# A minibinder against LmbU and cloE: review of the interface

The binder covered a surface made of an extended strand and two flanking helical patches, each mixing hydrophobic and charged side chains. This surface belongs to the target, LmbU and cloE from Actinomycetes, whose sequence here may represent a single domain. All structures and binding effects described were predicted by computation, and none was measured in an experiment.

Target sequence: MATAAVPTPSPRPVDPRATTTPTSLSLPGGMPIEEWRSIGERIHAISEASTWWLGDWLLYGQNRYPNRYRRAVEETGLDYQTLRNYVWVARKFPPSRRRAKLSLQHHLEVAALPEEEQDVWLGRAERFGWSKTLLRRYVKASRGELAEGETGAVQSKVTLNLKIAPDRCRVWRRAAIESGTDLIDWISSILDSASGLQPAPAAQHPQGQGASHS

Starting binder: SEREEAEEIAQEIKQVFRILLDKVAVEVDKKGYVLVPGVQSAVDPDGYVLIRIRFYLFKKGPEDLN

Here is the predicted structure of the unmutated complex.
């Protein structure tokens, strides 16, 4: 039976000095440790990238090929739902919005949220090194969606509702202008002082290295 | 207009609390806790700025400390 000629995705080359088969990696003897580490980083990057490449590959096929998902299942051996998730995430996150330090699965966890929230959550996950499982839990917590059995690690929950009159808002803006600051910096300074919170640790670093007192 | 001004201020105040809570999140992370903040803003029909601040504090488990 003739098989459809679907190009096999080409992973990036690991390294010119590495010999590969579909099931093996051979390295020359005497490789310096730094070159060995660099090759390991490339292998990891290819593994992470392949999920995005499959999503983009299936996106390319949209409105171009019939039965693209069935063909993808045949060519990759991945189940239909996995491939649909890759496509959905790749569609939601164009390359410029993808965070290389986070997996496709991290992006999947926030893909249903508005774009602004997606960026906020991915920034937190990257900054604090959250796994996709932790990211999912924290997103659920922020939306009030934690199941009763999922609250065991919660130490505190706080909800504050503020209602600010429009003339008070105008007074605050004017006061910030008179202080020579924008409103955000003005309010932040006052709240830091009243609450006893310290700005980011500018006092622990030379002033020339970072403006962390905003 | 007054409504446009109120909406601008509401977004600025939302950003203030987001920045403040992000600073607190960095500090509590060093102490083994995770702060999950949420800040929402709106302007009601009378021009009042409404801010809702919601956050959880979690204690890290062994796997969270890796």
């Amino acid at each position: 039976m003739a098989t459809a000629a679907v190009p096999t995705p080409s992973p990036r080359p690991v390294d010119p000095r590495a010999t590969t088969t579909p099931t093996s990696l051979s390295l020359p003897g005497g490789m310096p440790i730094e070159e060995w580490r660099s090759i390991g980083e490339r292998i990891h990057a290819i593994s992470e990238a392949s999920t995005w490449w499959l999503g983009d590959w299936l996106l390319y096929g949209q409105n171009r090929y019939p039965n693209r998902y069935r063909r993808a299942v045949e060519e990759t051996g991945l189940d239909y739902q996995t491939l649909r998730n890759y496509v959905w995430v790749a569609r939601k996150f164009p390359p410029s919005r993808r965070r290389a330090k986070l997996s496709l699965q991290h992006h999947l966890e926030v893909a249903a949220l508005p774009e602004e929230e997606q960026d906020v959550w991915l920034g937190r996950a990257e900054r604090f090194g959250w796994s996709k499982t932790l990211l999912r839990r924290y997103v659920k917590a922020s939306r009030g969606e934690l199941a009763e059995g999922e609250t065991g690690a919660v130490q505190s929950k706080v909800t504050l509702n503020l209602k600010i009159a429009p003339d008070r808002c105008r007074v605050w803006r004017r006061a910030a202008i008179e202080s020579g600051t924008d409103l955000i910096d003005w309010i932040s300074s006052i709240l830091d002082s009243a609450s006893g919170l310290q700005p980011a640790p500018a006092a622990q670093h030379p002033q020339g290295q970072g403006a962390s007192h905003s | 207009s007054e409504r446009e001004e109120a909406e601008e201020i509401a977004q600025e105040i939302k950003q203030v609390f987001r920045i403040l809570l992000d600073k607190v999140a960095v500090e509590v992370d060093k102490k083994g806790y995770v702060l999950v903040p949420g800040v929402q803003s709106a302007v009601d029909p009378d021009g009042y700025v409404l801010i809702r601040i919601r956050f959880y504090l979690f204690k890290k488990g062994p796997e969270d400390l890796n």

The 66-residue binder laid its helix across target Trp172, Arg173, Ile184 and Leu191. Its first strand met target Trp121, Trp130 and Tyr138, while its second paired with the target backbone from Ala153 to Ile164. Residues numbered above 100 always belong to the target. Each candidate was made from, and compared with, the baseline, meaning the best design up to that point.

## The paired strand and the middle of the helix

The first candidate combined Tyr48Ile and Phe58Leu, and the predicted effect was strongly negative. Binder Tyr48 had rested against target Lys163, Ala165 and Pro166, whereas isoleucine only grazed Ile164 and Arg173. Leu58 kept some of the phenylalanine's neighbours but lost Ala141 and Leu146, and the binder shifted. The two rings may anchor opposite ends of the strand, though their roles were not separated.

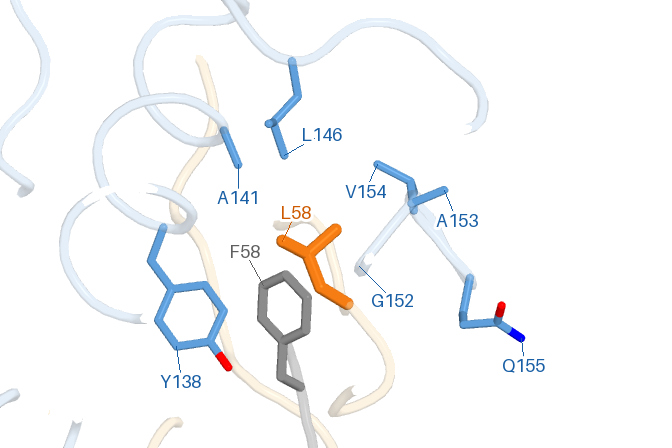
Phe58Leu near target Tyr138, Ala141, Leu146 and Val154, with the old side chain in gray, the new one in orange and target residues in blue. Here and below, any dashes link polar atoms that lie close in one sampled model; the discussion ignores those that don't recur across predictions.

Ile13Gln was predicted to be neutral and was not kept. Glutamine stayed against target Trp172 and exchanged Ile164 for Cys169, suggesting that this site can accommodate a polar side chain of similar size.

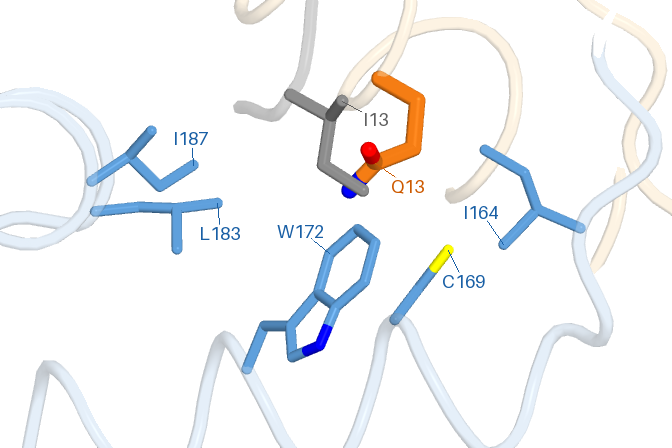
Ile13Gln among target Ile164, Cys169, Trp172 and Ile187.

Leu20Phe with Tyr56Val had a positive predicted effect, and both entered the baseline. Leucine had touched target Leu191, while the larger ring also reached Ser195 and Leu197. Valine preserved the tyrosine's contacts with Ala141, Val154 and Lys157, and binder Lys23 gained a salt bridge to Asp192. Broader hydrophobic coverage is a plausible explanation, but neither change was tested alone.

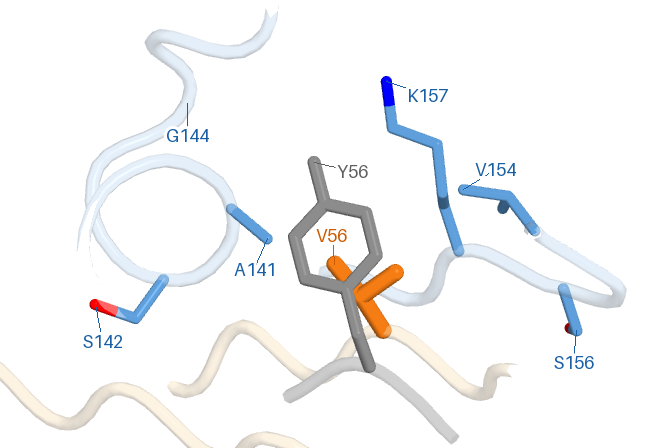
Tyr56Val beside target Ala141, Val154 and Lys157.

For Val16Ala with Asp64Gln, the prediction was positive, and the pair was carried forward. Alanine still met target Ile184 and Ile187, and binder Ile13 now reached Ile187 too. In the binder's tail, Gln64 remained against Leu134 and added a hydrogen bond to Tyr138. The gain could reflect a more closely seated helix, the longer reach of glutamine, or both.

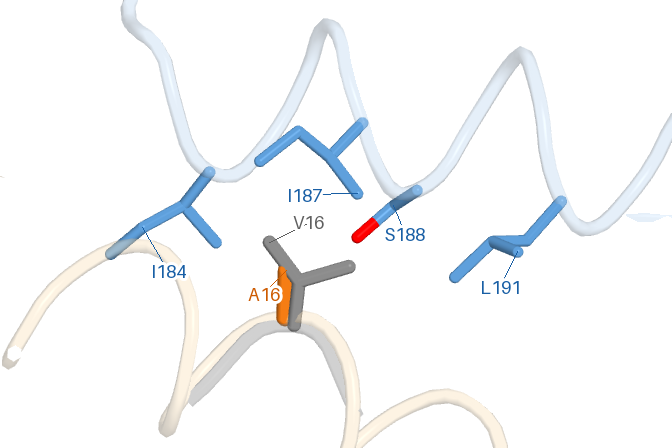
Val16Ala facing target Ile184, Ile187, Ser188 and Leu191.

## Along the helix and its neighbouring strand

Ala6Met made no appreciable predicted difference, so the baseline stood. Alanine had lacked a steady partner, and methionine reached target Pro166, Cys169 and Arg170. Salt bridges formed elsewhere while the one from binder Asp44 to Lys163 disappeared, and the added contacts brought no net benefit.

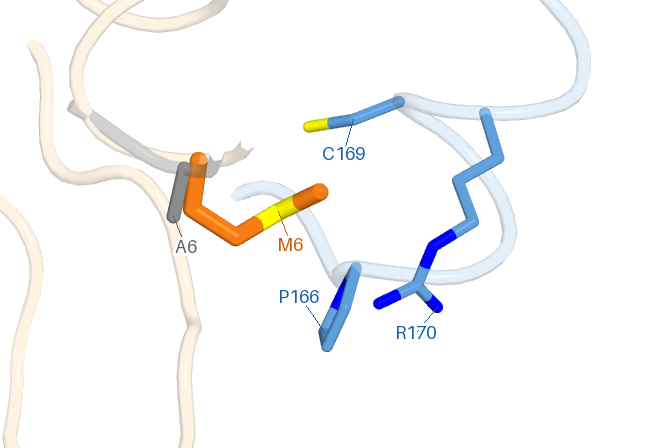
Ala6Met with target Pro166, Cys169 and Arg170.

The candidate carrying Phe17Trp and Leu50Trp came out level in the prediction and was set aside. Position 17 still touched target Leu162 and Leu191, and position 50 still touched Lys163, which lost its salt bridge to binder Asp44. The larger rings found no new partners.

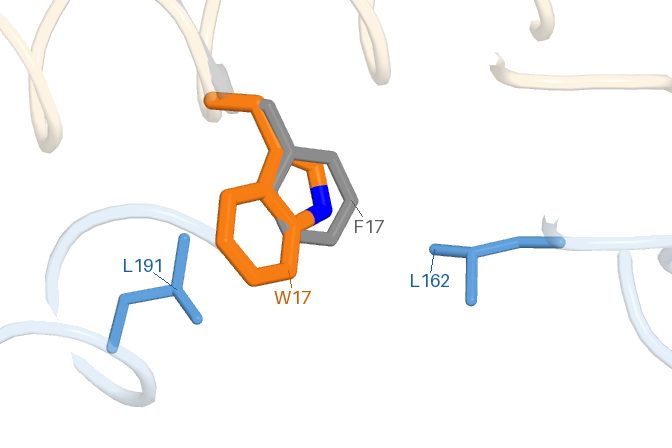
Phe17Trp next to target Leu162 and Leu191.

Ile9Phe together with Glu12Met had a large negative predicted effect. Binder Ile9 had lain against target Cys169 and Arg173, but phenylalanine sat by Trp172, Trp186 and Ile187 in a displaced pose. Glu12 had bridged to Arg173 and touched Leu183 and Ile184, while methionine held no lasting contact. Extra bulk at position 9, perhaps compounded by the lost charge, may have unseated the helix.

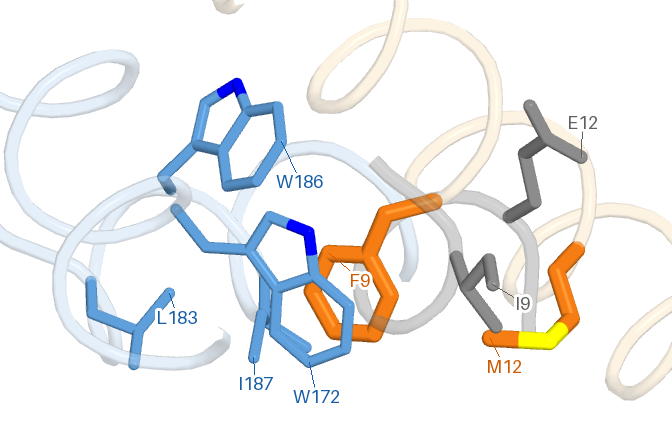
Ile9Phe and Glu12Met near target Trp172, Leu183, Trp186 and Ile187, with the old binder laid onto the new pose.

## The two strands and the helix face near target Arg173

The predicted effect of Val34Trp was negative. Tryptophan retained the valine's contacts with target Trp130 and Tyr138 and added Phe128, but binder Val26 lost Arg127 and Val36 lost Ser142. A large ring in this aromatic patch may have disturbed the fit of its neighbours.

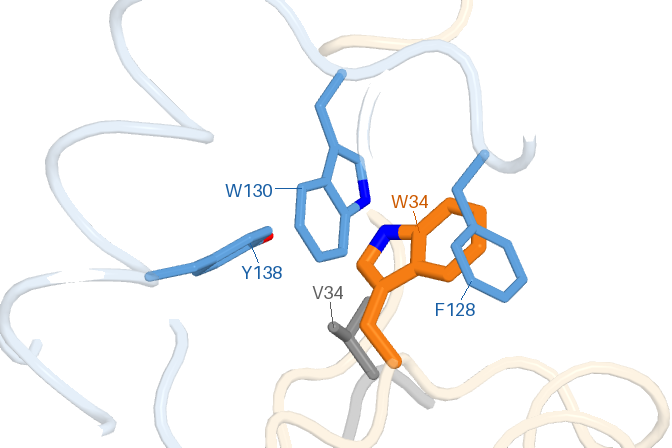
Val34Trp among target Phe128, Trp130 and Tyr138.

Pairing Glu12Tyr with Val36Met gave a strongly negative prediction. Tyrosine stayed against target Leu183 and Ile184 but could not form the salt bridge to Arg173. Methionine kept Trp121 and traded Tyr138 and Ser142 for Trp130, and binder Lys59 lost its backbone hydrogen bond to Ala153. Either larger side chain could have strained the fit.

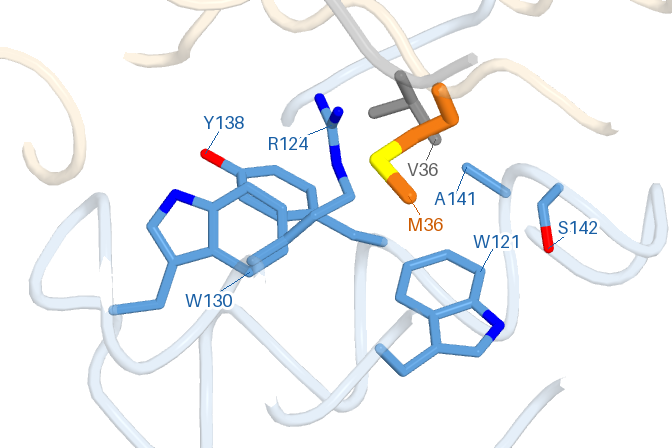
Val36Met with target Trp121, Trp130, Tyr138 and Ser142.

Gly47Leu and Phe55Leu were tried together, with a sharply negative predicted effect. In the baseline, Gly47 had only brushed target Pro166, and Phe55 had met Val158 through both backbone and side chain. The candidate could not be placed reliably on the target, so there were no new contacts to explain the result.

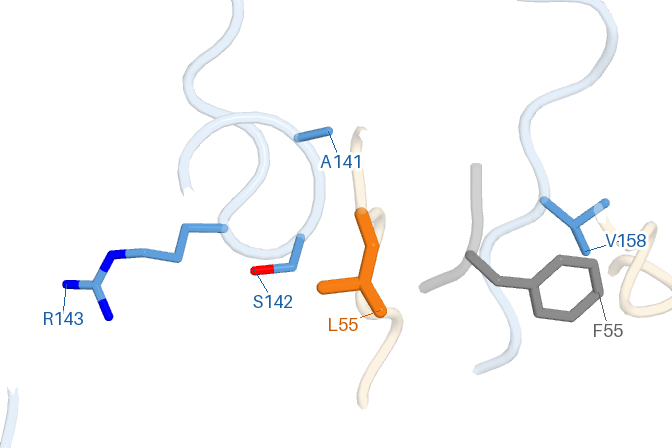
Phe55Leu near target Ala141, Ser142, Arg143 and Val158, with the candidate laid onto the baseline's pose.

Glu12Met with Asp44Arg was neutral in predicted effect and was not adopted. Methionine gave up the bridge to target Arg173 but lay along Asp182, Leu183 and Ile184. Arg44 replaced an attraction to Lys163 with a like charge. Neither salt bridge therefore appeared essential, and Ile9Phe became the likelier cause of the earlier loss involving Glu12Met.

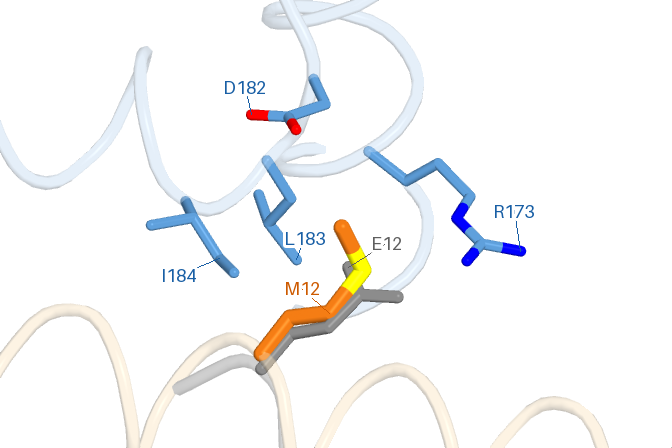
Glu12Met beside target Arg173, Asp182, Leu183 and Ile184.

On its own, Glu12Trp produced a large negative predicted effect. Tryptophan left the glutamate's site for target Leu162, the binder moved, and its Glu5 and Ile9 both lost Arg173. Since methionine had been tolerated in one pairing, rigid bulk seemed a better explanation than lost charge, which would also fit the tyrosine candidate.

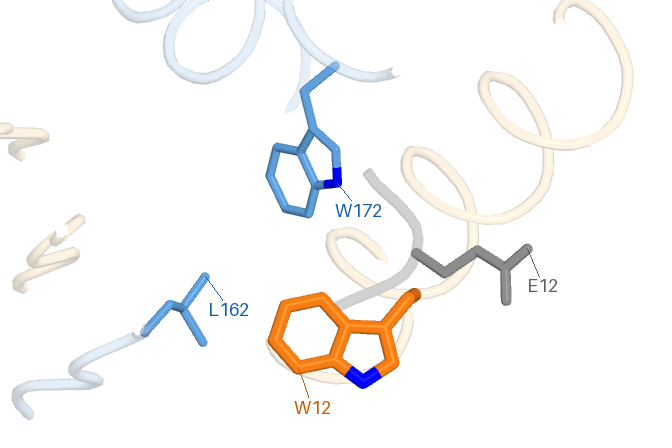
Glu12Trp with target Leu162 and Trp172, the old binder superimposed on the new pose.

## The second strand and the edges of the interface

Phe55Leu alone had a positive predicted effect and joined the baseline. Leucine kept the backbone hydrogen bond to target Val158 without the ring's packing there, and neighbouring binder Arg54 gained contact with Arg143. These contacts did not clearly explain the gain. The result did implicate Gly47Leu in the earlier paired loss, possibly because that position needs glycine's small size or backbone freedom.

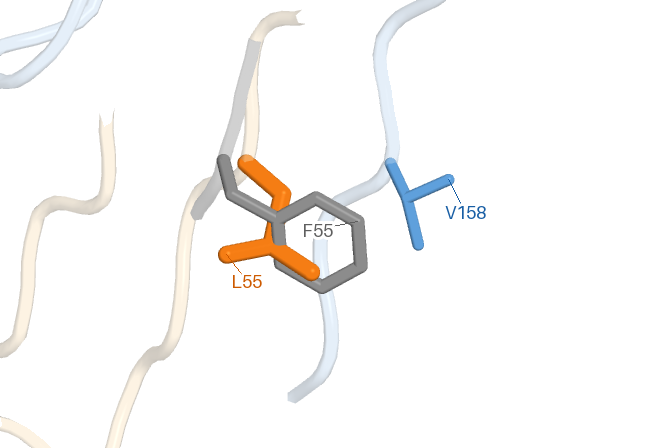
Phe55Leu opposite target Val158.

With Gln15Lys and Tyr48Glu, the prediction was essentially unchanged, and the baseline stayed. Lys15 turned a hydrogen bond with target Glu116 into a salt bridge and still touched Ile184. Glu48 lost Pro166 but remained against Lys163 and Ala165, forming a salt bridge with the lysine. An aromatic ring at position 48 thus seemed dispensable, at least in this pairing.

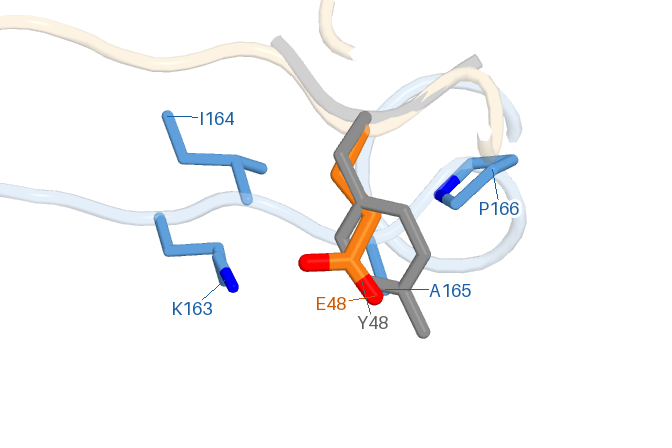
Tyr48Glu alongside target Lys163, Ile164, Ala165 and Pro166.

Glu8His plus Gln64Val had a neutral predicted effect and was left out. Glu8 had only skimmed target Arg173, and neither new side chain found a stable partner. Losing Gln64's contacts with Leu134 and Tyr138 at no evident cost cast doubt on their importance to the earlier gain.

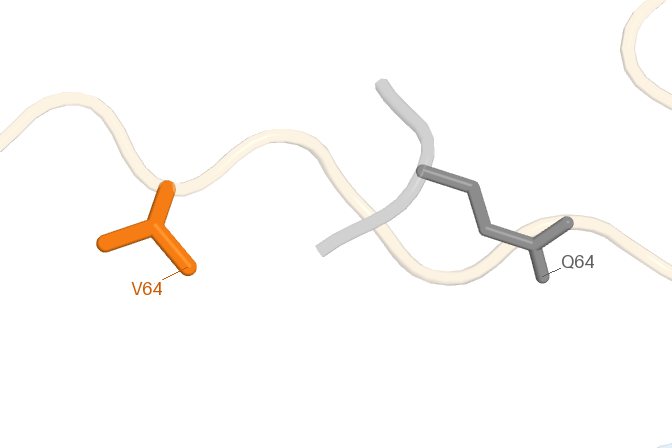
Gln64Val with the old binder laid onto the new pose and no target residue near enough to draw.

## The whole interface

The best design carried Val16Ala, Leu20Phe, Phe55Leu, Tyr56Val and Asp64Gln. Their combined predicted effect relative to the start was strongly positive, and the interface was modelled with confidence.

Final binder: SEREEAEEIAQEIKQAFRIFLDKVAVEVDKKGYVLVPGVQSAVDPDGYVLIRIRLVLFKKGPEQLN

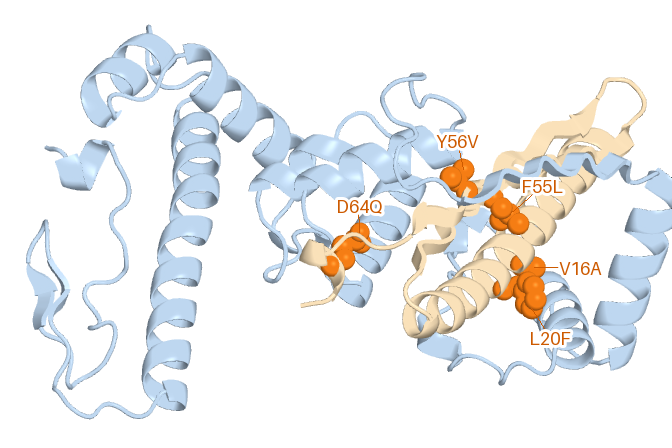
The final complex, with the target in pale blue, the binder in pale orange and side chains that differ from the start as orange spheres.

The predictions favored a binder whose residues 49 to 59 pair with the target backbone, beside a helix presenting hydrophobic side chains at 9, 13, 16, 17 and 20. The preferred combination had alanine at 16 against target Ile184 and Ile187, phenylalanine at 20 reaching Leu197, and modest aliphatic residues at 55 and 56. Of these, only the benefit of Leu55 was isolated. Compact valines at 34 and 36 suited the target's aromatic patch, and glutamate at 12 suited Arg173, although flexible methionine could be tolerated there.

The predictions disfavored tryptophan at binder positions 12 and 34. Less directly, paired changes argued for keeping Ile9, Val36, Gly47 and Phe58 and avoiding tyrosine at 12. Extra bulk at 6, 17 and 50 and new salt bridges at 15 and 48 offered no predicted advantage, and every candidate that displaced the binder fared far worse.